# Varying a nanobody against Corynebacterium glutaredoxin

The target is glutaredoxin from Corynebacterium: MKKVELMVRSTCGSCERVAGQIAPVVAKHGVQLALVDVDQDPELAAEYGDRVPVVVIDGEEFACWEVDNDDLDAELSN

The starting nanobody, numbered sequentially rather than by an antibody scheme: QWQLVESGGGLVQAGGSLRLSCTASGFTLSNRLVGWYRQTAGNEREWVAFIMRERFAVYADSVKGRFTISRDNAKNTVYLQMNSLKPEDTAVYYCATDKPYFGRYWVTFNYWGQGTPVTVSS

Backbone model:
Amino acid sequence: MKKVELMVRSTCGSCERVAGQIAPVVAKHGVQLALVDVDQDPELAAEYGDRVPVVVIDGEEFACWEVDNDDLDAELSN
Amino acid sequence: QWQLVESGGGLVQAGGSLRLSCTASGFTLSNRLVGWYRQTAGNEREWVAFIMRERFAVYADSVKGRFTISRDNAKNTVYLQMNSLKPEDTAVYYCATDKPYFGRYWVTFNYWGQGTPVTVSS
């Protein structure tokens, strides 16, 4: 079962935009979506904090800053 | 005993406004992701909005610019302000939440309210 995580900061407007963009695509595939507040984990803040939003699928980075919904849709169809 | 209760639904004319409330008892809504969903007869529940923490809010395209989600942690309540209502907004509205895990706020919920009906007439 695939899991989609969106690395975010709580004060990040582009993170809100990308969350709204991808949420319907992830839901369409019955895939779990989590928002991950990187500031609650020092390792995540160090790795992702300057690069949010980051889409991670099954632990591997799929995209950062912008996401192509057609590419995401194809990836979740596998 | 834990409980989520929606309120504020009713009958309103198109173009009107309603404010829905989602109040928790038996547990605290602060630091939880809270979502609003709606459902018409014979259809699956449709996502409307969710809020993570105080200010991180996300909306479905069909309600963007018309609906605003907010929270009041002192009252243990999340609100959905619905403006410029249309007949297609007619539905039973549900709020939902789940427990976060290590800063992960899953958009899959185990705690649901019983719903508040909203009817928008033309």
């Amino acid at each position: 079962m695939k899991k989609v995580e969106l690395m975010v900061r709580s004060t990040c407007g582009s993170c809100e935009r990308v969350a709204g963009q991808i949420a319907p695509v992830v839901a369409k595939h019955g895939v779990q979506l989590a928002l991950v507040d990187v500031d609650q984990d020092p390792e995540l803040a160090a790795e992702y904090g300057d690069r949010v939003p980051v889409v991670v699928i099954d632990g591997e980075e799929f995209a950062c800053w912008e996401v192509d919904n057609d590419d995401l849709d194809a990836e979740l169809s596998n | 005993q834990w409980q989520l209760v929606e309120s504020g639904g009713g009958l309103v004319q198109a173009g009107g406004s309603l404010r829905l409330s989602c109040t928790a008892s038996g547990f605290t809504l602060s630091n939880r992701l809270v979502g609003w969903y709606r459902q018409t007869a014979g259809n699956e529940r449709e996502w409307v909005a969710f809020i993570m923490r105080e200010r991180f809010a996300v909306y479905a395209d069909s309600v963007k610019g018309r609906f605003t989600i907010s929270r009041d942690n002192a009252k243990n309540t999340v609100y959905l302000q619905m403006n410029s209502l249309k007949p297609e907004d007619t539905a039973v509205y549900y709020c939902a939440t789940d427990k976060p895990y290590f800063g992960r706020y899953w958009v899959t919920f185990n705690y649901w309210g019983q719903g508040t009906p909203v009817t928008v007439s033309s």

Every structure and every effect on binding described here comes from computation, not from an experiment.

## The CDR2 side chains

The first design makes the change F56K in the binder's CDR2, where F56 nestles among target residues V8, S10, C15, E16, A19 and L35. Binding with F56K is predicted to worsen sharply, so the starting sequence remains the incumbent, the best design so far. The variant has no reliable modelled pose. A flexible, charged lysine is probably a poor substitute for a ring that covers so much nonpolar surface.

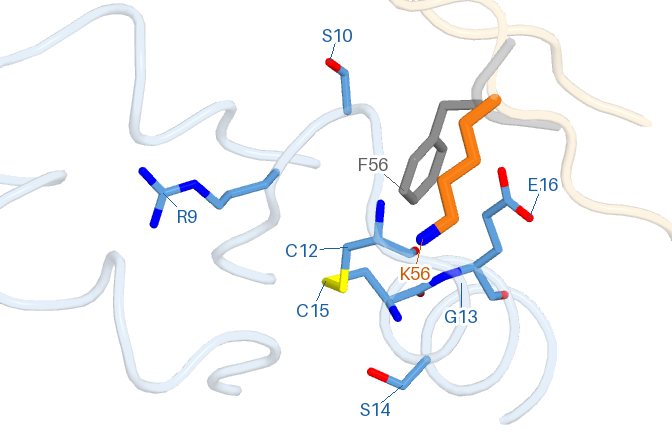
F56K is laid onto the earlier pose near target S10, C15 and E16, with the old side chain gray, the new one orange and target residues blue. Here and below, any dashes link polar atoms that lie close in one sampled model; the text goes by what most predictions agree on, which may be fewer bonds.

Next comes R53L, at a CDR2 arginine that forms a salt bridge with target D37. The prediction is a better binder than the incumbent, and R53L is carried forward. The leucine rests against target S10 and D37, while the binder's L33 loses contact with target L35. An exposed salt bridge often gains little over leaving both charges in water, which may be why packing serves better here.

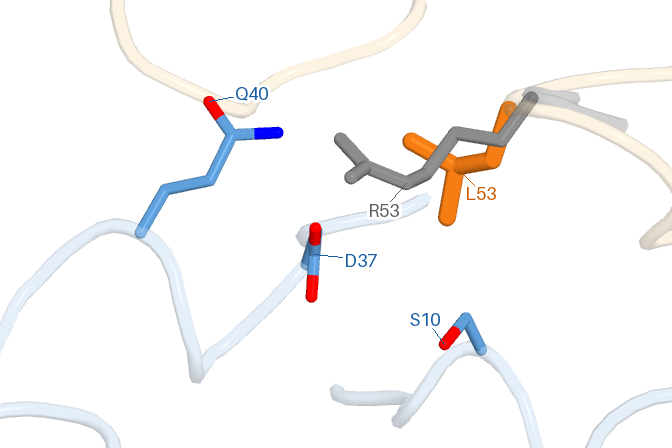
R53L is shown with target S10, D37 and Q40.

V58W enlarges a CDR2 valine that sits against A19 in a target helix. Incorporating it is expected to reduce affinity greatly, and valine stays. The tryptophan reaches target V8, C15, E16, A19 and L35, and new contacts appear elsewhere, including a backbone hydrogen bond from binder Y59 to target E16. However, binder F56 loses target C15 and E16, and binder L53 loses target S10. The indole seems to compete for space that F56 uses better.

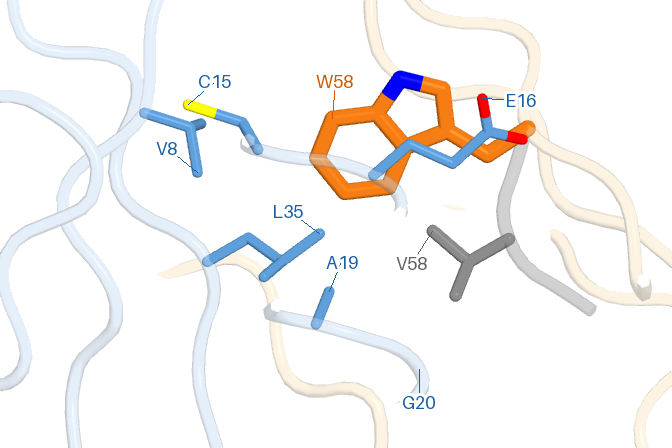
V58W is shown among target V8, C15, E16, A19 and L35.

## The CDR3 strand pairing

In CDR3, V107 makes a backbone-to-backbone hydrogen bond with L33 on a target strand and also leans against that residue. With V107Y, predicted binding worsens greatly, and the change is dropped. No dependable pose emerges, but a tyrosine may simply be too bulky to let the two backbones meet.

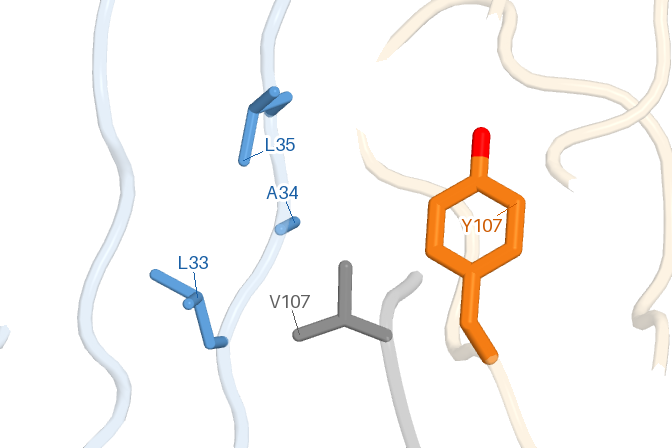
V107Y is overlaid on the earlier pose beside target L33, A34 and L35.

G103N adds a side chain at the other end of the pairing, where the binder's glycine hydrogen-bonds to the backbone of target D37. This design is computed to be on par with the incumbent, which keeps its place. The asparagine preserves that bond, adds another to the same backbone and touches target Q40. There is evidently room for a side chain, though the cost of stripping water from an amide may cancel the gain.

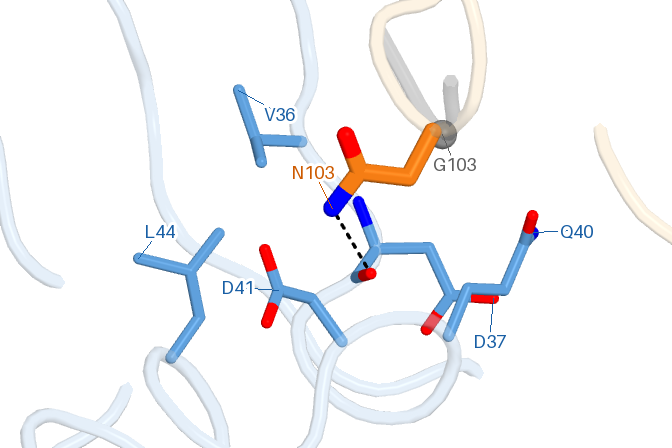
G103N is shown with target V36, D37 and Q40.

V107I lengthens the binder valine that lies against target L33 by one carbon. Incorporating it is predicted to reduce affinity, so it is not kept. The isoleucine retains both the backbone bond and the packing, while binder W47, in the framework, loses a contact with target G20. These contacts do not clearly explain the drop, though both changes at 107 suggest little tolerance for extra bulk.

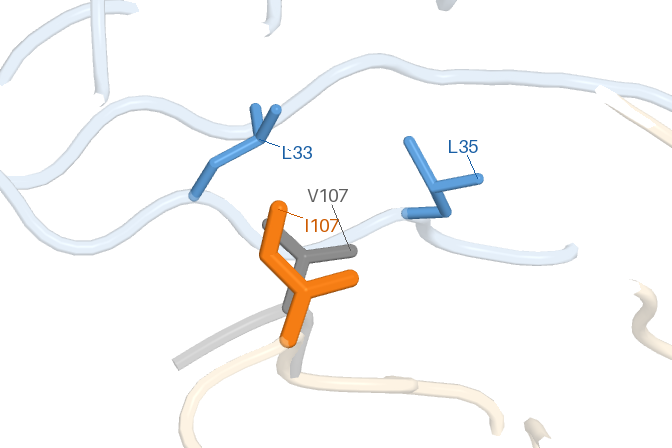
V107I is shown next to target L33 and L35.

R104K swaps one positive CDR3 residue for another. The arginine forms a salt bridge with target E5 and lies across target A34 and V36. Modelled binding holds, and the incumbent stays. Lysine reproduces all of these interactions, which suggests that a positive charge on a long aliphatic stem is what counts. Binder W47 loses target G20 here too, so that loss alone is unlikely to explain V107I.

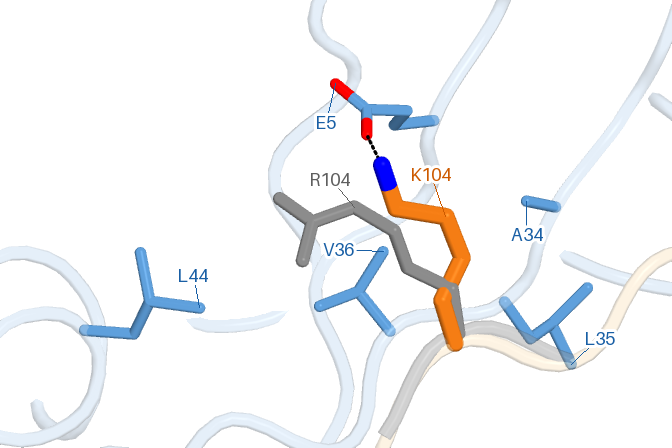
R104K is shown with target E5, A34 and V36.

## CDR2 against the helix and its adjoining loop

V58N puts an amide in place of the binder valine that touches target A19. The prediction is a far poorer binder than the incumbent, and the change is discarded. The complex cannot be placed with confidence. Asparagine is close to valine in size, so its polarity or different shape is the likelier problem beside an alanine methyl group.

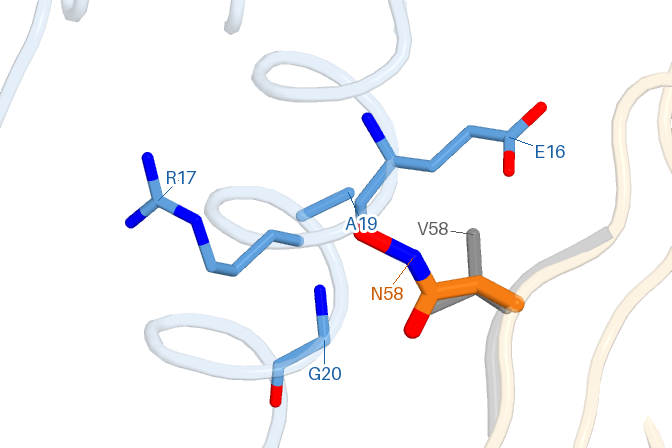
V58N is shown near target E16, A19 and G20.

F56S removes the binder ring that contacts target V8, S10, C15, E16 and L35 in the incumbent. Incorporating it is expected to cut affinity severely, so phenylalanine stays. Again there is no trustworthy pose. With both a small polar residue and a long charged one faring badly, this site appears to need a large hydrophobic group.

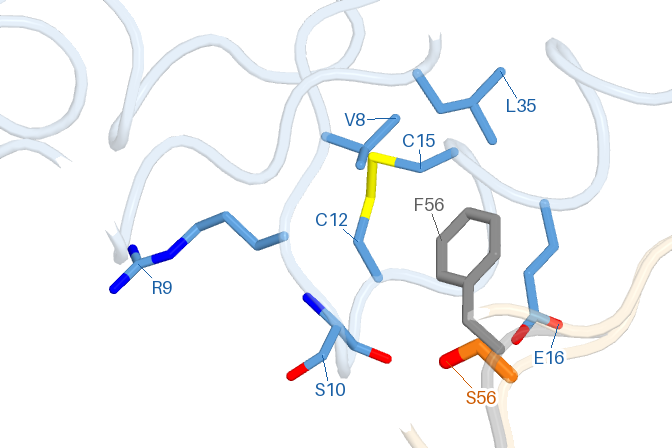
F56S is superimposed on the earlier pose among target V8, S10, C15, E16 and L35.

V58L offers target A19 a different aliphatic partner in place of the binder's valine. Binding is predicted to worsen steeply, and the incumbent stands. The variant yields no convincing pose. Since tryptophan, asparagine and leucine all do poorly, hydrophobicity alone seems insufficient, and valine's compact, beta-branched shape probably matters.

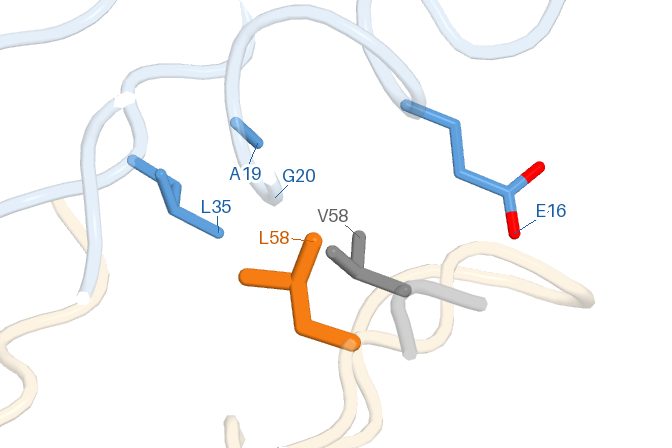
V58L is shown with target E16, A19, G20 and L35.

L53V shortens the binder leucine that spans target S10 and D37. This is modelled as a poorer binder than the incumbent, and leucine is retained. The valine only grazes target S10 and no longer reaches D37, although binder M52 picks up target V8. The shorter side chain apparently cannot bridge the gap.

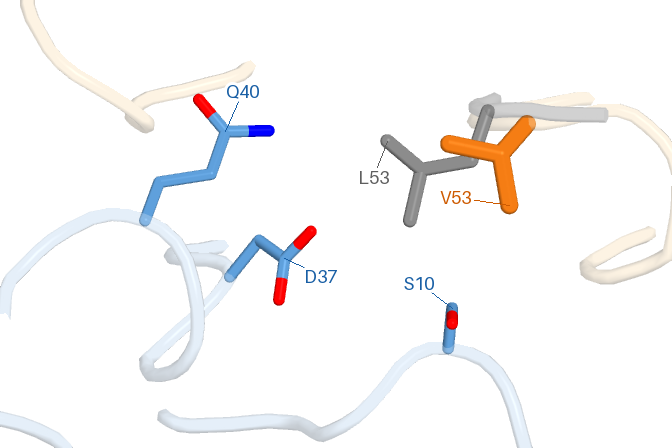
L53V is shown facing target S10, D37 and Q40.

## Around target L35 and D37

Y105P alters the middle of the CDR3 pairing, where the tyrosine bonds backbone to backbone with target L35 and also hydrogen-bonds to target Q40. Incorporating proline is predicted to reduce affinity drastically, and it is left out. No reliable pose is found. Proline lacks both a backbone NH and a polar side chain, so it plausibly disrupts the pairing as well as giving up the link to Q40.

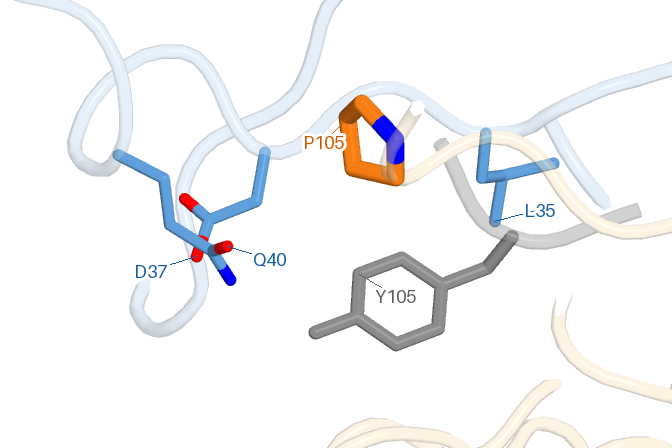
Y105P is laid onto the earlier pose beside target L35, D37 and Q40.

F50I replaces a CDR2 ring that presses on target L35. Computed binding worsens by a wide margin, so F50 remains. The isoleucine makes only glancing contact with that leucine. It is just as greasy as phenylalanine, but seems to lack the reach to cover this patch.

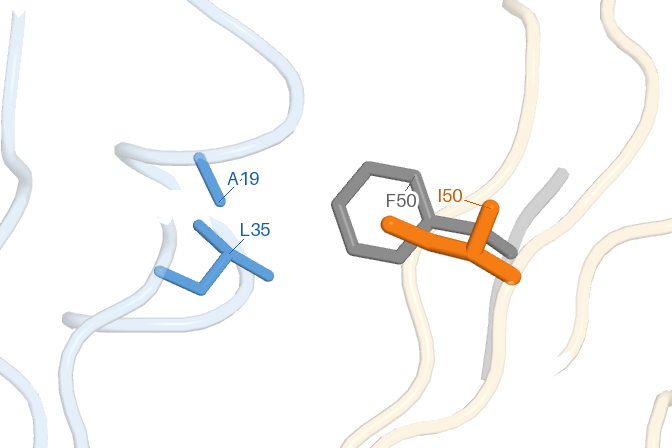
F50I is shown with target A19 and L35.

L53T puts a small hydroxyl-bearing residue where the binder's leucine meets target S10 and D37. The expected result is a poorer binder than the incumbent, which is unchanged. Like valine, threonine just brushes target S10, and new contacts from binder M52 to target V8 and S10 do not make up the difference. Similar results from polar and nonpolar residues of the same shape point to insufficient length.

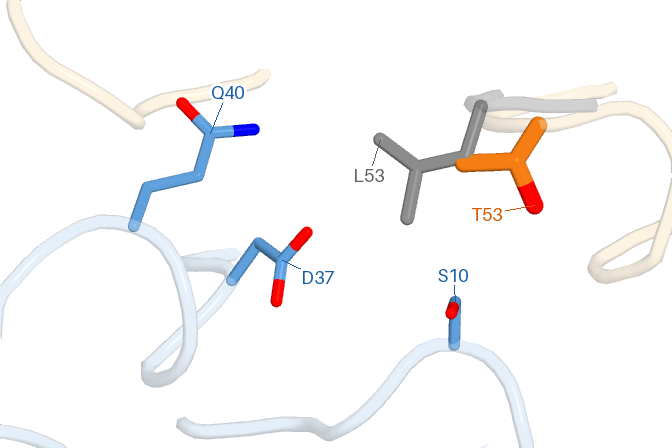
L53T is shown beside target S10, D37 and Q40.

Y105R brings a positive charge to the binder position that bonds with target L35 and Q40. Incorporating it is predicted to lower affinity greatly, and tyrosine stays. Arginine keeps the backbone bond to target L35 but not the bond to Q40, and binder G103 loses its backbone bond to target D37. Together with Y105P, this suggests that the tyrosine side chain helps hold the neighboring backbone against the target.

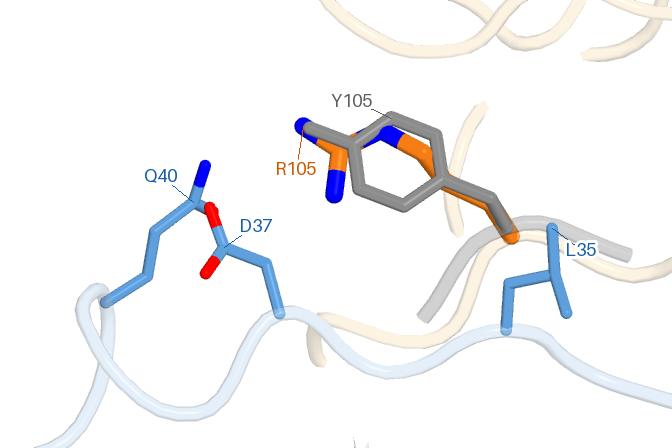
Y105R is shown with target L35, D37 and Q40.

## CDR3 side chains along the target strand

W106Y exchanges aromatic residues where the binder's tryptophan lies over target Q32, L33 and A34. Binding with W106Y is predicted to improve, and it joins R53L in the incumbent. The tyrosine touches target Q32 and A34 but not L33. The contacts do not explain the gain, though a smaller ring may sit more comfortably beside the paired backbones.

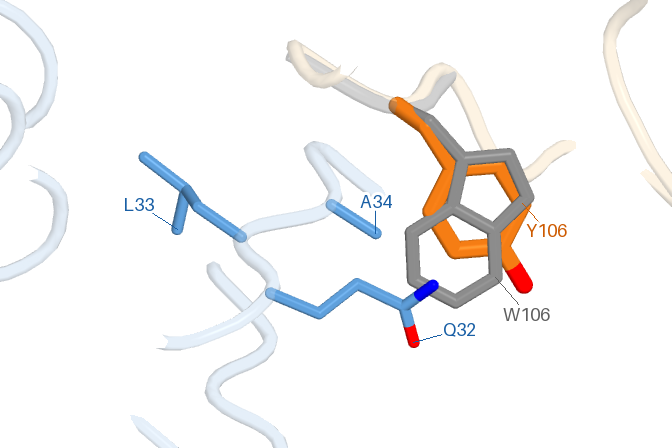
W106Y is shown against target Q32, L33 and A34.

G103P replaces the binder glycine that bonds to the backbone of target D37. The prediction is a better binder than the incumbent, and the change is kept. Proline maintains the backbone bond and adds packing against target V36 and Q40. Elsewhere, binder R104 gains contact with target A34 relative to the incumbent, and binder W47 loses target G20. Proline can still accept a hydrogen bond through its carbonyl, and it may supply rigidity and nonpolar contact that asparagine does not.

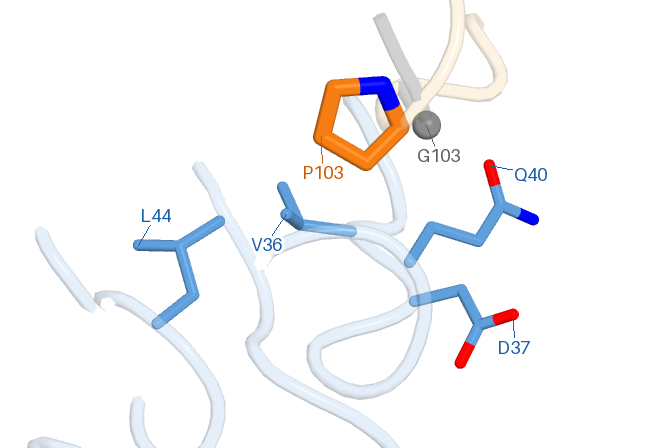
G103P is shown with target V36, D37, Q40 and L44.

## The whole interface

The best design overall carries R53L, G103P and W106Y. Its modelled interface is confident, and it is predicted to bind far better than the start.

Its sequence is: QWQLVESGGGLVQAGGSLRLSCTASGFTLSNRLVGWYRQTAGNEREWVAFIMLERFAVYADSVKGRFTISRDNAKNTVYLQMNSLKPEDTAVYYCATDKPYFPRYYVTFNYWGQGTPVTVSS

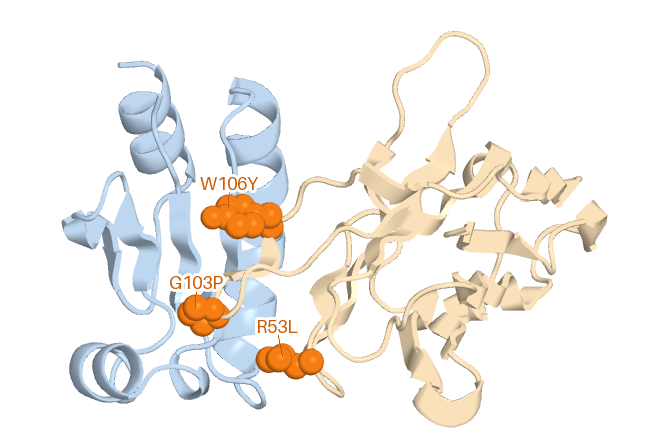
The final complex is shown with the target pale blue, the binder pale orange and the side chains changed by R53L, G103P and W106Y as orange spheres.

The predictions favor a binder that combines closely fitted hydrophobic packing from CDR2 with backbone pairing from CDR3. In CDR2, that means phenylalanine at 56 to cover the patch around target V8, C15 and L35, another at 50 to reach target L35, and a compact valine at 58 against target A19. At binder position 53, a leucine long enough to touch target S10 and D37 is preferred over the salt-bridging arginine or shorter side chains.

In CDR3, they favor keeping the backbone bonds from binder positions 103, 105 and 107 to target D37, L35 and L33, respectively. Of the residues tried, proline suits 103, tyrosine suits both 105 and 106, and valine suits 107. Either arginine or lysine serves at 104, opposite target E5.

The changes to avoid in the binder, on these predictions, are polar or charged residues at 56, larger or polar ones at 58, shorter ones at 50 and 53, extra bulk at 107, and proline or arginine at 105.